# Substitutions in a minibinder against an NlpC/P60 family protein

The target is a bacterial NlpC/P60 family protein, or possibly one domain of it.

Target sequence: MTRTIPILILASLLLSSCQQTQTIQHSKAEAASRVARSMIGQPYRYGGQSPGGFDCSGLVWYSYKKVGVKTARTTKELRKQAKKISRKKLRAGDLVFFKGWVRTNHVGIYIGDGRFVHAPSSGKKIKIDRLDTGYWDDHFKSAGRIVN

Starting minibinder, 93 residues: DNIEEILEEFEESMKEFLKKLKKAAKKNPKFEKILERFLKILEKFEIYKNRFQKIQKSTNESEEEELIELIMKFFDEMEELMDEFMKEIKKNQ

The site consists largely of target loops, including Y44 to Y46, G100 to N105 and S121 to G123, along with helical residues such as K76, Y135 and H139. The binder meets it with its N-terminus and helices 1 and 3. Every structure and binding effect described here is computed, not measured.

Each mutant is made from, and compared with, the parent sequence, meaning the best design so far.

## 1. E79→I

E79→I, in binder helix 3, is computed to be strongly unfavorable. The glutamate hydrogen-bonds to target Y135 and the backbone of target W101 and V102, while the mutant has no reliable binding pose. Isoleucine's side chain cannot form those bonds, which probably explains the loss.

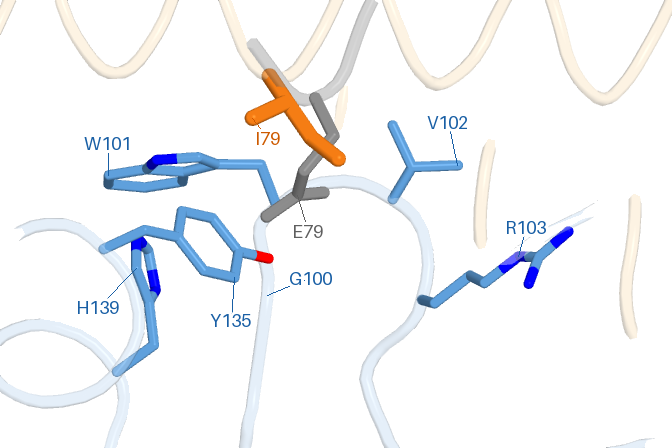
E79→I laid onto the parent's pose, with the old side chain gray, the new one orange, and target residues, including W101, V102 and Y135, blue. Here and below, any dashes link polar atoms that lie close in one sampled model; a bond that most other predictions lack is treated as absent in the text.

## 2. I6→Q, D76→G, E79→D, D83→P

Together, I6→Q, D76→G, E79→D and D83→P are computed to be very unfavorable, leaving the binder's placement uncertain. Glycine removes binder D76's salt bridge to target R103, aspartate shortens the reach of position 79, and both glycine and proline may destabilize helix 3. No single cause is isolated.

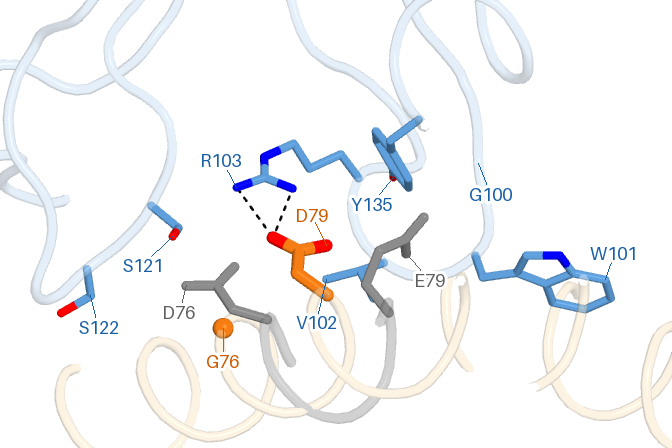
E79→D and D76→G with target G100 to R103, S121, S122 and Y135.

## 3. E65→Q, E69→H

The helix 3 pair E65→Q and E69→H is computed to be favorable and is carried forward. Binder Q65 hydrogen-bonds to the backbone of target Y46, where E65 has no lasting contact. Binder H69 keeps a hydrogen bond to target S122 and also rests against it. Elsewhere, binder M72 gains target Y44, while binder K73 and D76 lose some contact around target S122. Either substitution could supply the benefit.

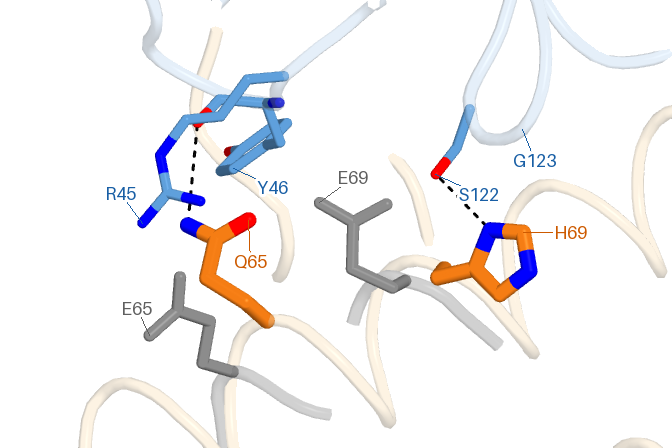
E69→H and E65→Q with target R45, Y46, S122 and G123.

## 4. E5→Q, F10→M, Q65→Y, E79→Q

The mutant carrying E5→Q, F10→M, Q65→Y and E79→Q is computed to be highly unfavorable. No dependable pose emerges. It gives up the charge behind binder E5's salt bridge to target K76 and alters side chains that contact target V102, Y46 and Y135, so several losses may add up.

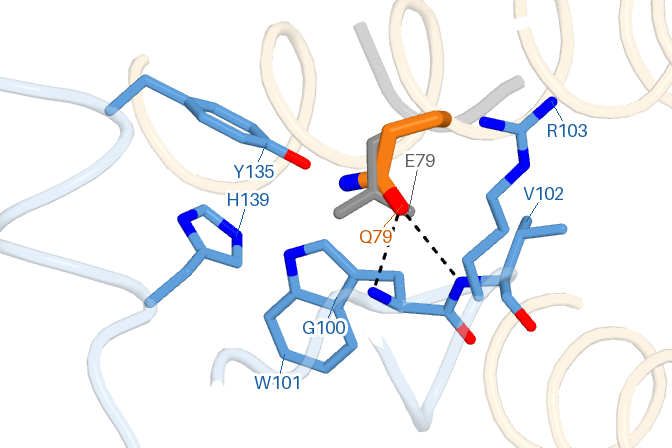
E79→Q with target G100 to R103, Y135 and H139.

## 5. E79→K

On its own, E79→K is computed to be strongly unfavorable, and the binder cannot be placed reliably. Lysine reverses the charge and cannot accept hydrogen bonds through its side chain, which suggests that the backbone of target W101 and V102 needs an acceptor here.

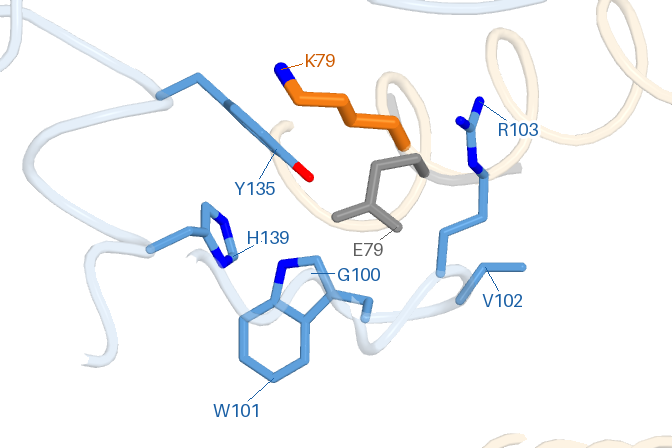
E79→K laid onto the parent's pose, with target G100 to R103, Y135 and H139.

## 6. D1→M, Q65→H

Combining D1→M with Q65→H is computed to be unfavorable. Both original residues hydrogen-bond with target Y46. In the mutant, binder M1 lies against target N105 and binder H65 has no stable partner, so a looser hold on Y46 is a plausible cause.

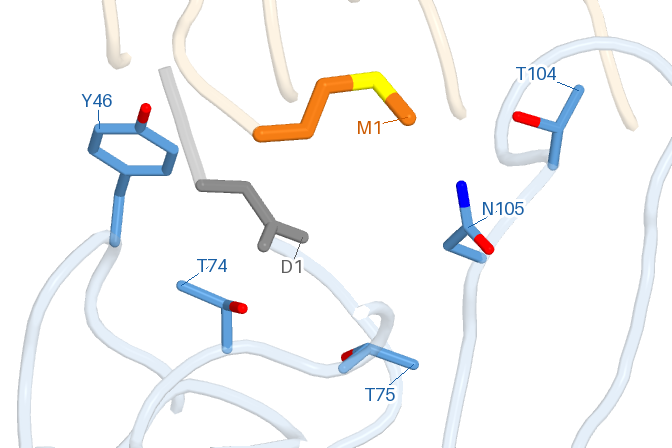
D1→M with target Y46, T74, T75, T104 and N105.

## 7. S13→D, I68→A, D76→E, M82→Y

S13→D, I68→A, D76→E and M82→Y are computed to be very unfavorable as a set, with no trustworthy pose. Alanine trims the side chain that meets target Y46, glutamate lengthens the acid paired with target R103, and tyrosine adds bulk beside target W101. Any of these could spoil the fit, as could the new charge at binder position 13.

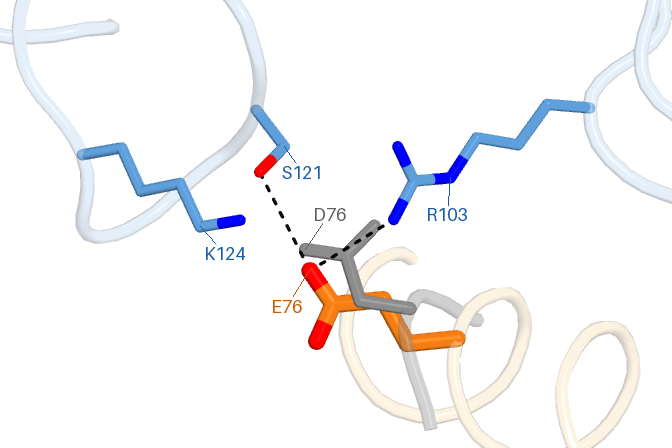
D76→E with target R103, S121 and K124.

## 8. F17→M

In helix 1, F17→M is computed to be favorable and joins the parent sequence. The phenylalanine makes no persistent target contact, whereas methionine settles against target W101. Its flexible chain probably reaches the indole in a way the rigid ring cannot.

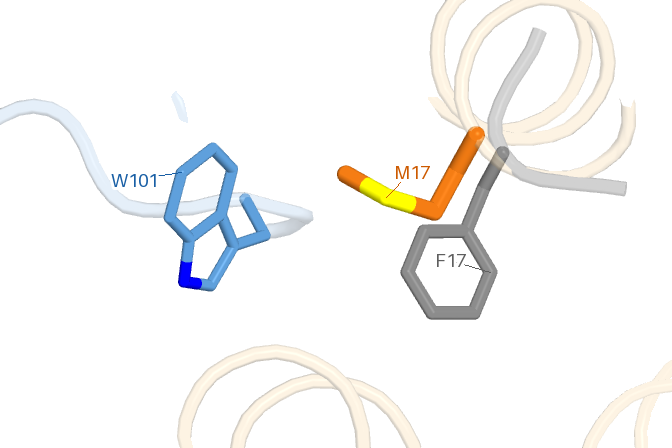
F17→M with target W101.

## 9. E9→W, M82→S

The double substitution E9→W and M82→S is computed to be strongly unfavorable, and the pose becomes uncertain. Tryptophan cannot reproduce binder E9's salt bridge to target K76, and may forfeit its hydrogen bond to target T104. Serine offers target W101 little nonpolar surface. Either change may be responsible.

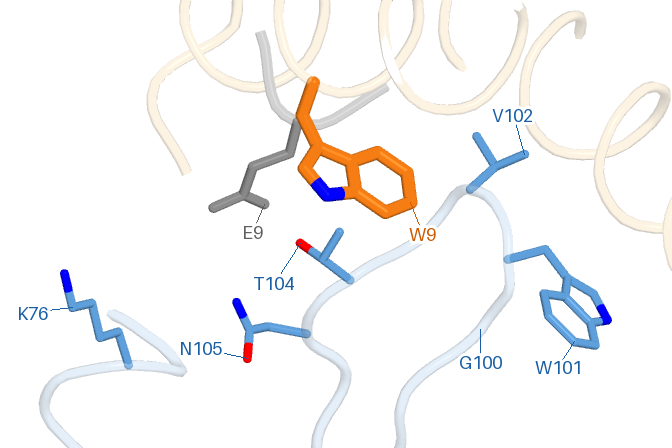
E9→W with target K76, G100 to V102, T104 and N105.

## 10. D1→E, M72→Y

D1→E with M72→Y is computed to be favorable, and both are kept. Binder E1 retains hydrogen bonds to target Y46 and T75 and adds target S57, despite approaching the like charge of target D55. Binder Y72 spans target Y44 and S122, where methionine in the parent meets only S122. Greater reach may help at either position.

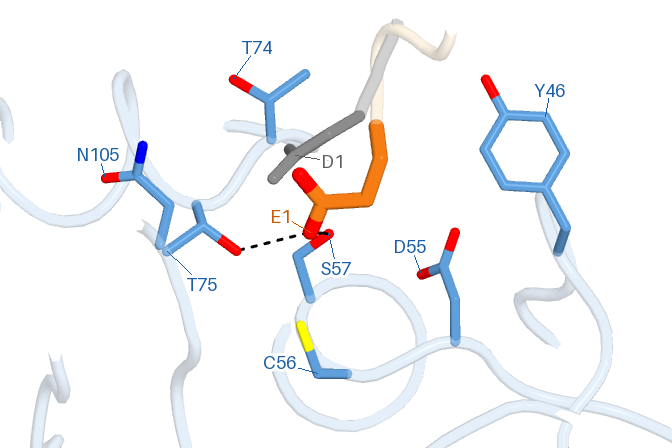
D1→E with target Y46, D55 to S57, T74, T75 and N105.

## 11. S58→A, E79→Q

The mutant with S58→A and E79→Q is computed to be unfavorable. Binder loop position 58 has no regular target contact either way. Binder Q79 keeps the hydrogen bonds to the backbone of target W101 and V102 but loses the one to target Y135, and binder D76 loses its bonds to target R103 and S121. The amide seems only a partial substitute for the carboxylate.

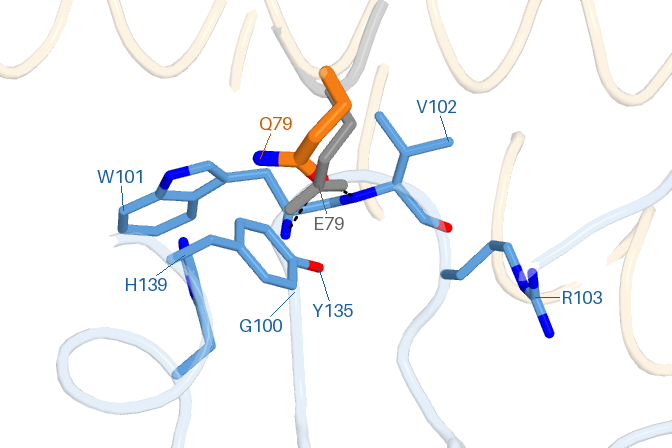
E79→Q with target G100 to R103, Y135 and H139.

## 12. L21→M

L21→M, in helix 1, is computed to be favorable and enters the parent sequence. Neither side chain engages the target consistently. Binder E1 does shift away from target D55, S57 and T75 toward target Y44, C56 and a salt bridge with R103, but direct contacts do not explain the result.

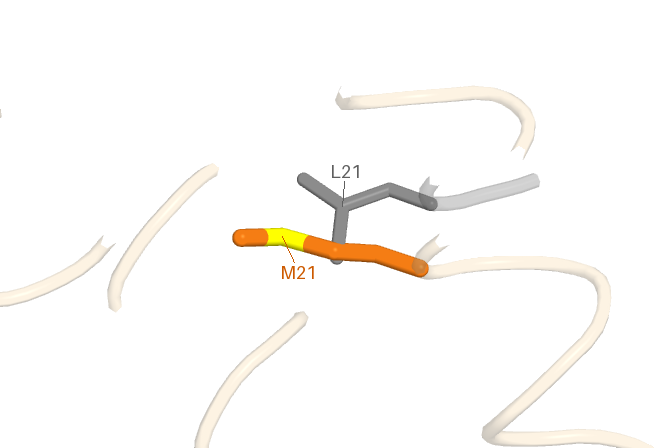
L21→M, with no target residue near enough to draw.

## 13. I3→M

Near the N-terminus, I3→M is computed to be unfavorable. Both residues lie against target Y46 and hydrogen-bond to it through their backbone. The cost may be indirect: binder E1 loses target Y44, C56 and R103, although binder D76 regains a salt bridge to that arginine.

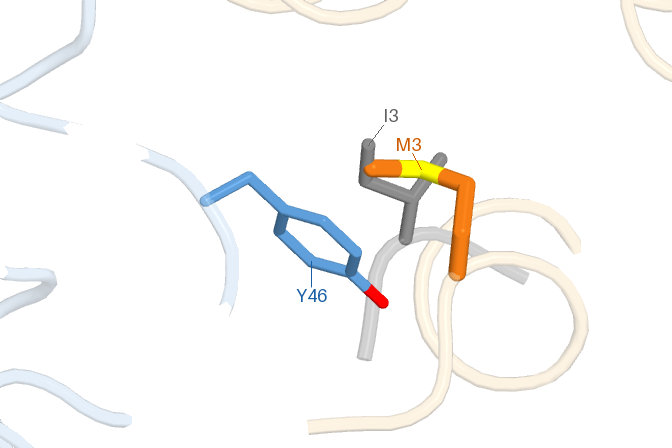
I3→M with target Y46.

## 14. H69→S, E79→S, M82→E, M86→Q

Along helix 3, H69→S, E79→S, M82→E and M86→Q are together computed to be highly unfavorable. Binder S69 still hydrogen-bonds to target S122, and binder E82 gains a bond to target W101, though binder Q86 loses contact with that tryptophan. Binder S79 only grazes target V102 and R103. Serine is probably too short for the glutamate's hydrogen bonds, a likely part of the cost.

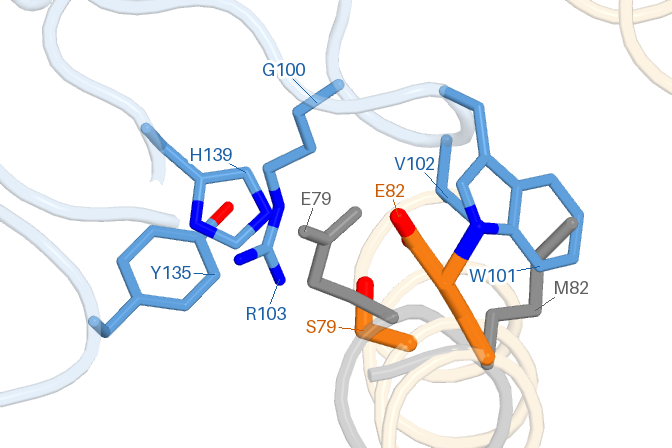
E79→S and M82→E with target G100 to R103, Y135 and H139.

## 15. M17→L, E79→V

Pairing M17→L with E79→V is computed to be strongly unfavorable, with no well-defined pose. Valine, like isoleucine, has no polar group for target Y135 or the nearby loop backbone. Whether leucine could preserve binder M17's contact with target W101 remains unresolved.

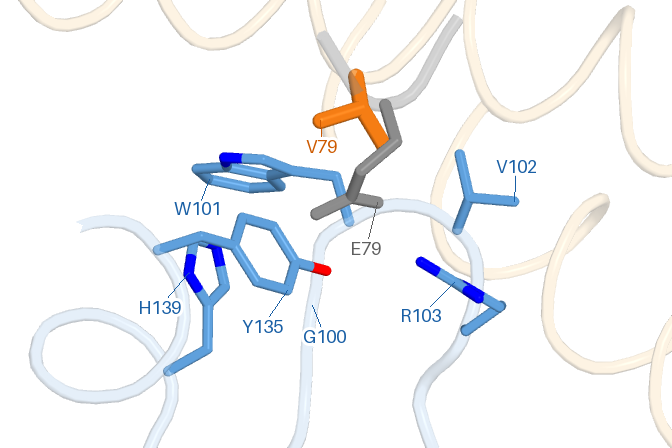
E79→V with target G100 to R103, Y135 and H139.

## 16. E9→D, S13→N, F75→M, M82→A

E9→D, S13→N, F75→M and M82→A are jointly computed to be favorable, and all are carried forward. Binder D9 keeps the salt bridge to target K76, while its hydrogen bond moves from target T104 to N105. Binder N13 sits against target V102, whereas serine only brushes target W101. Binder M75 retains target R103 but not V102, and binder A82 still meets target W101. Elsewhere, binder E1 and E5 lose their salt bridges. The benefit cannot be assigned to one substitution.

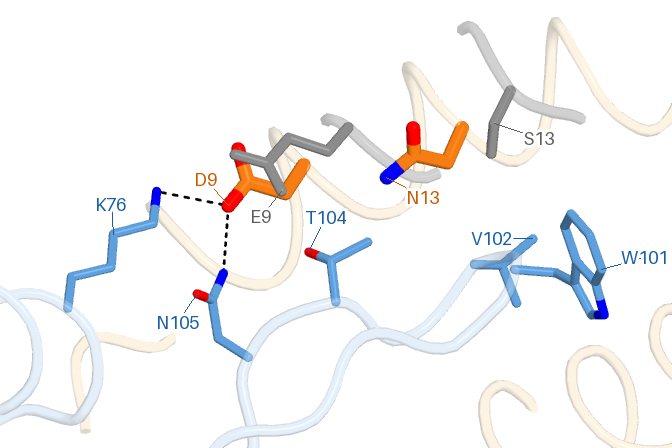
E9→D and S13→N with target K76, W101, V102, T104 and N105.

## 17. D83→N

D83→N, in helix 3, is computed to be about neutral and is not adopted. Both residues hydrogen-bond to target W101 and H139 and contact target Y135, suggesting that shape and polarity matter more here than charge.

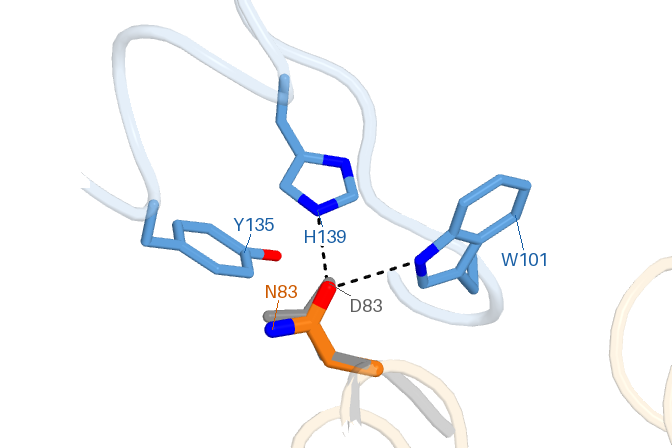
D83→N with target W101, Y135 and H139.

## 18. M86→Q

M86→Q, further along helix 3, is computed to make essentially no difference, so the parent sequence stands. Glutamine leans on target W101 as methionine does, perhaps because their lengths are similar.

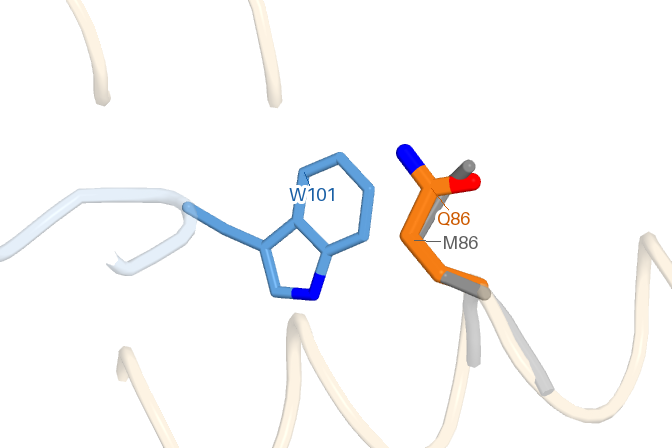
M86→Q with target W101.

## What the target wants from a binder

The best design is mutant 16, computed to be far more favorable than the start, with a confidently predicted interface. It carries D1→E, E9→D, S13→N, F17→M, L21→M, E65→Q, E69→H, M72→Y, F75→M and M82→A.

Final sequence: ENIEEILEDFEENMKEMLKKMKKAAKKNPKFEKILERFLKILEKFEIYKNRFQKIQKSTNESEEQELIHLIYKFMDEMEELADEFMKEIKKNQ

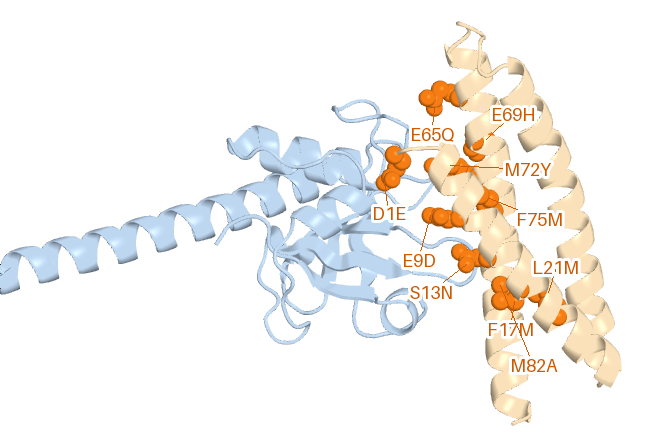
The whole final complex, with the target pale blue, the binder pale orange, and side chains that differ from the start as orange spheres.

The predictions most clearly favor glutamate at binder position 79, hydrogen-bonded to target Y135 and the backbone of target W101 to R103. They also favor covering target W101 and V102, here with binder F10, N13, M17, A82 and M86. Methionine helps on its own at binder position 17 and, for unclear reasons, at 21. Binder positions 83 and 86 tolerate amides.

Around target Y44 to Y46, the favored binder has E1, the branched nonpolar I3 and I68, and a hydrogen-bonding Q65. Its H69 and Y72 rings meet target S122, and its acids D9 and D76 pair with target K76 and R103, respectively. Support for most of these comes from contacts and combined substitutions, so it is less certain.

The predictions argue against isoleucine or lysine at binder position 79 and methionine at position 3. On the evidence of combined mutants, they also disfavor shortening or neutralizing E79, giving up hydrogen bonds to target Y46, and placing glycine or proline in the binding face of helix 3.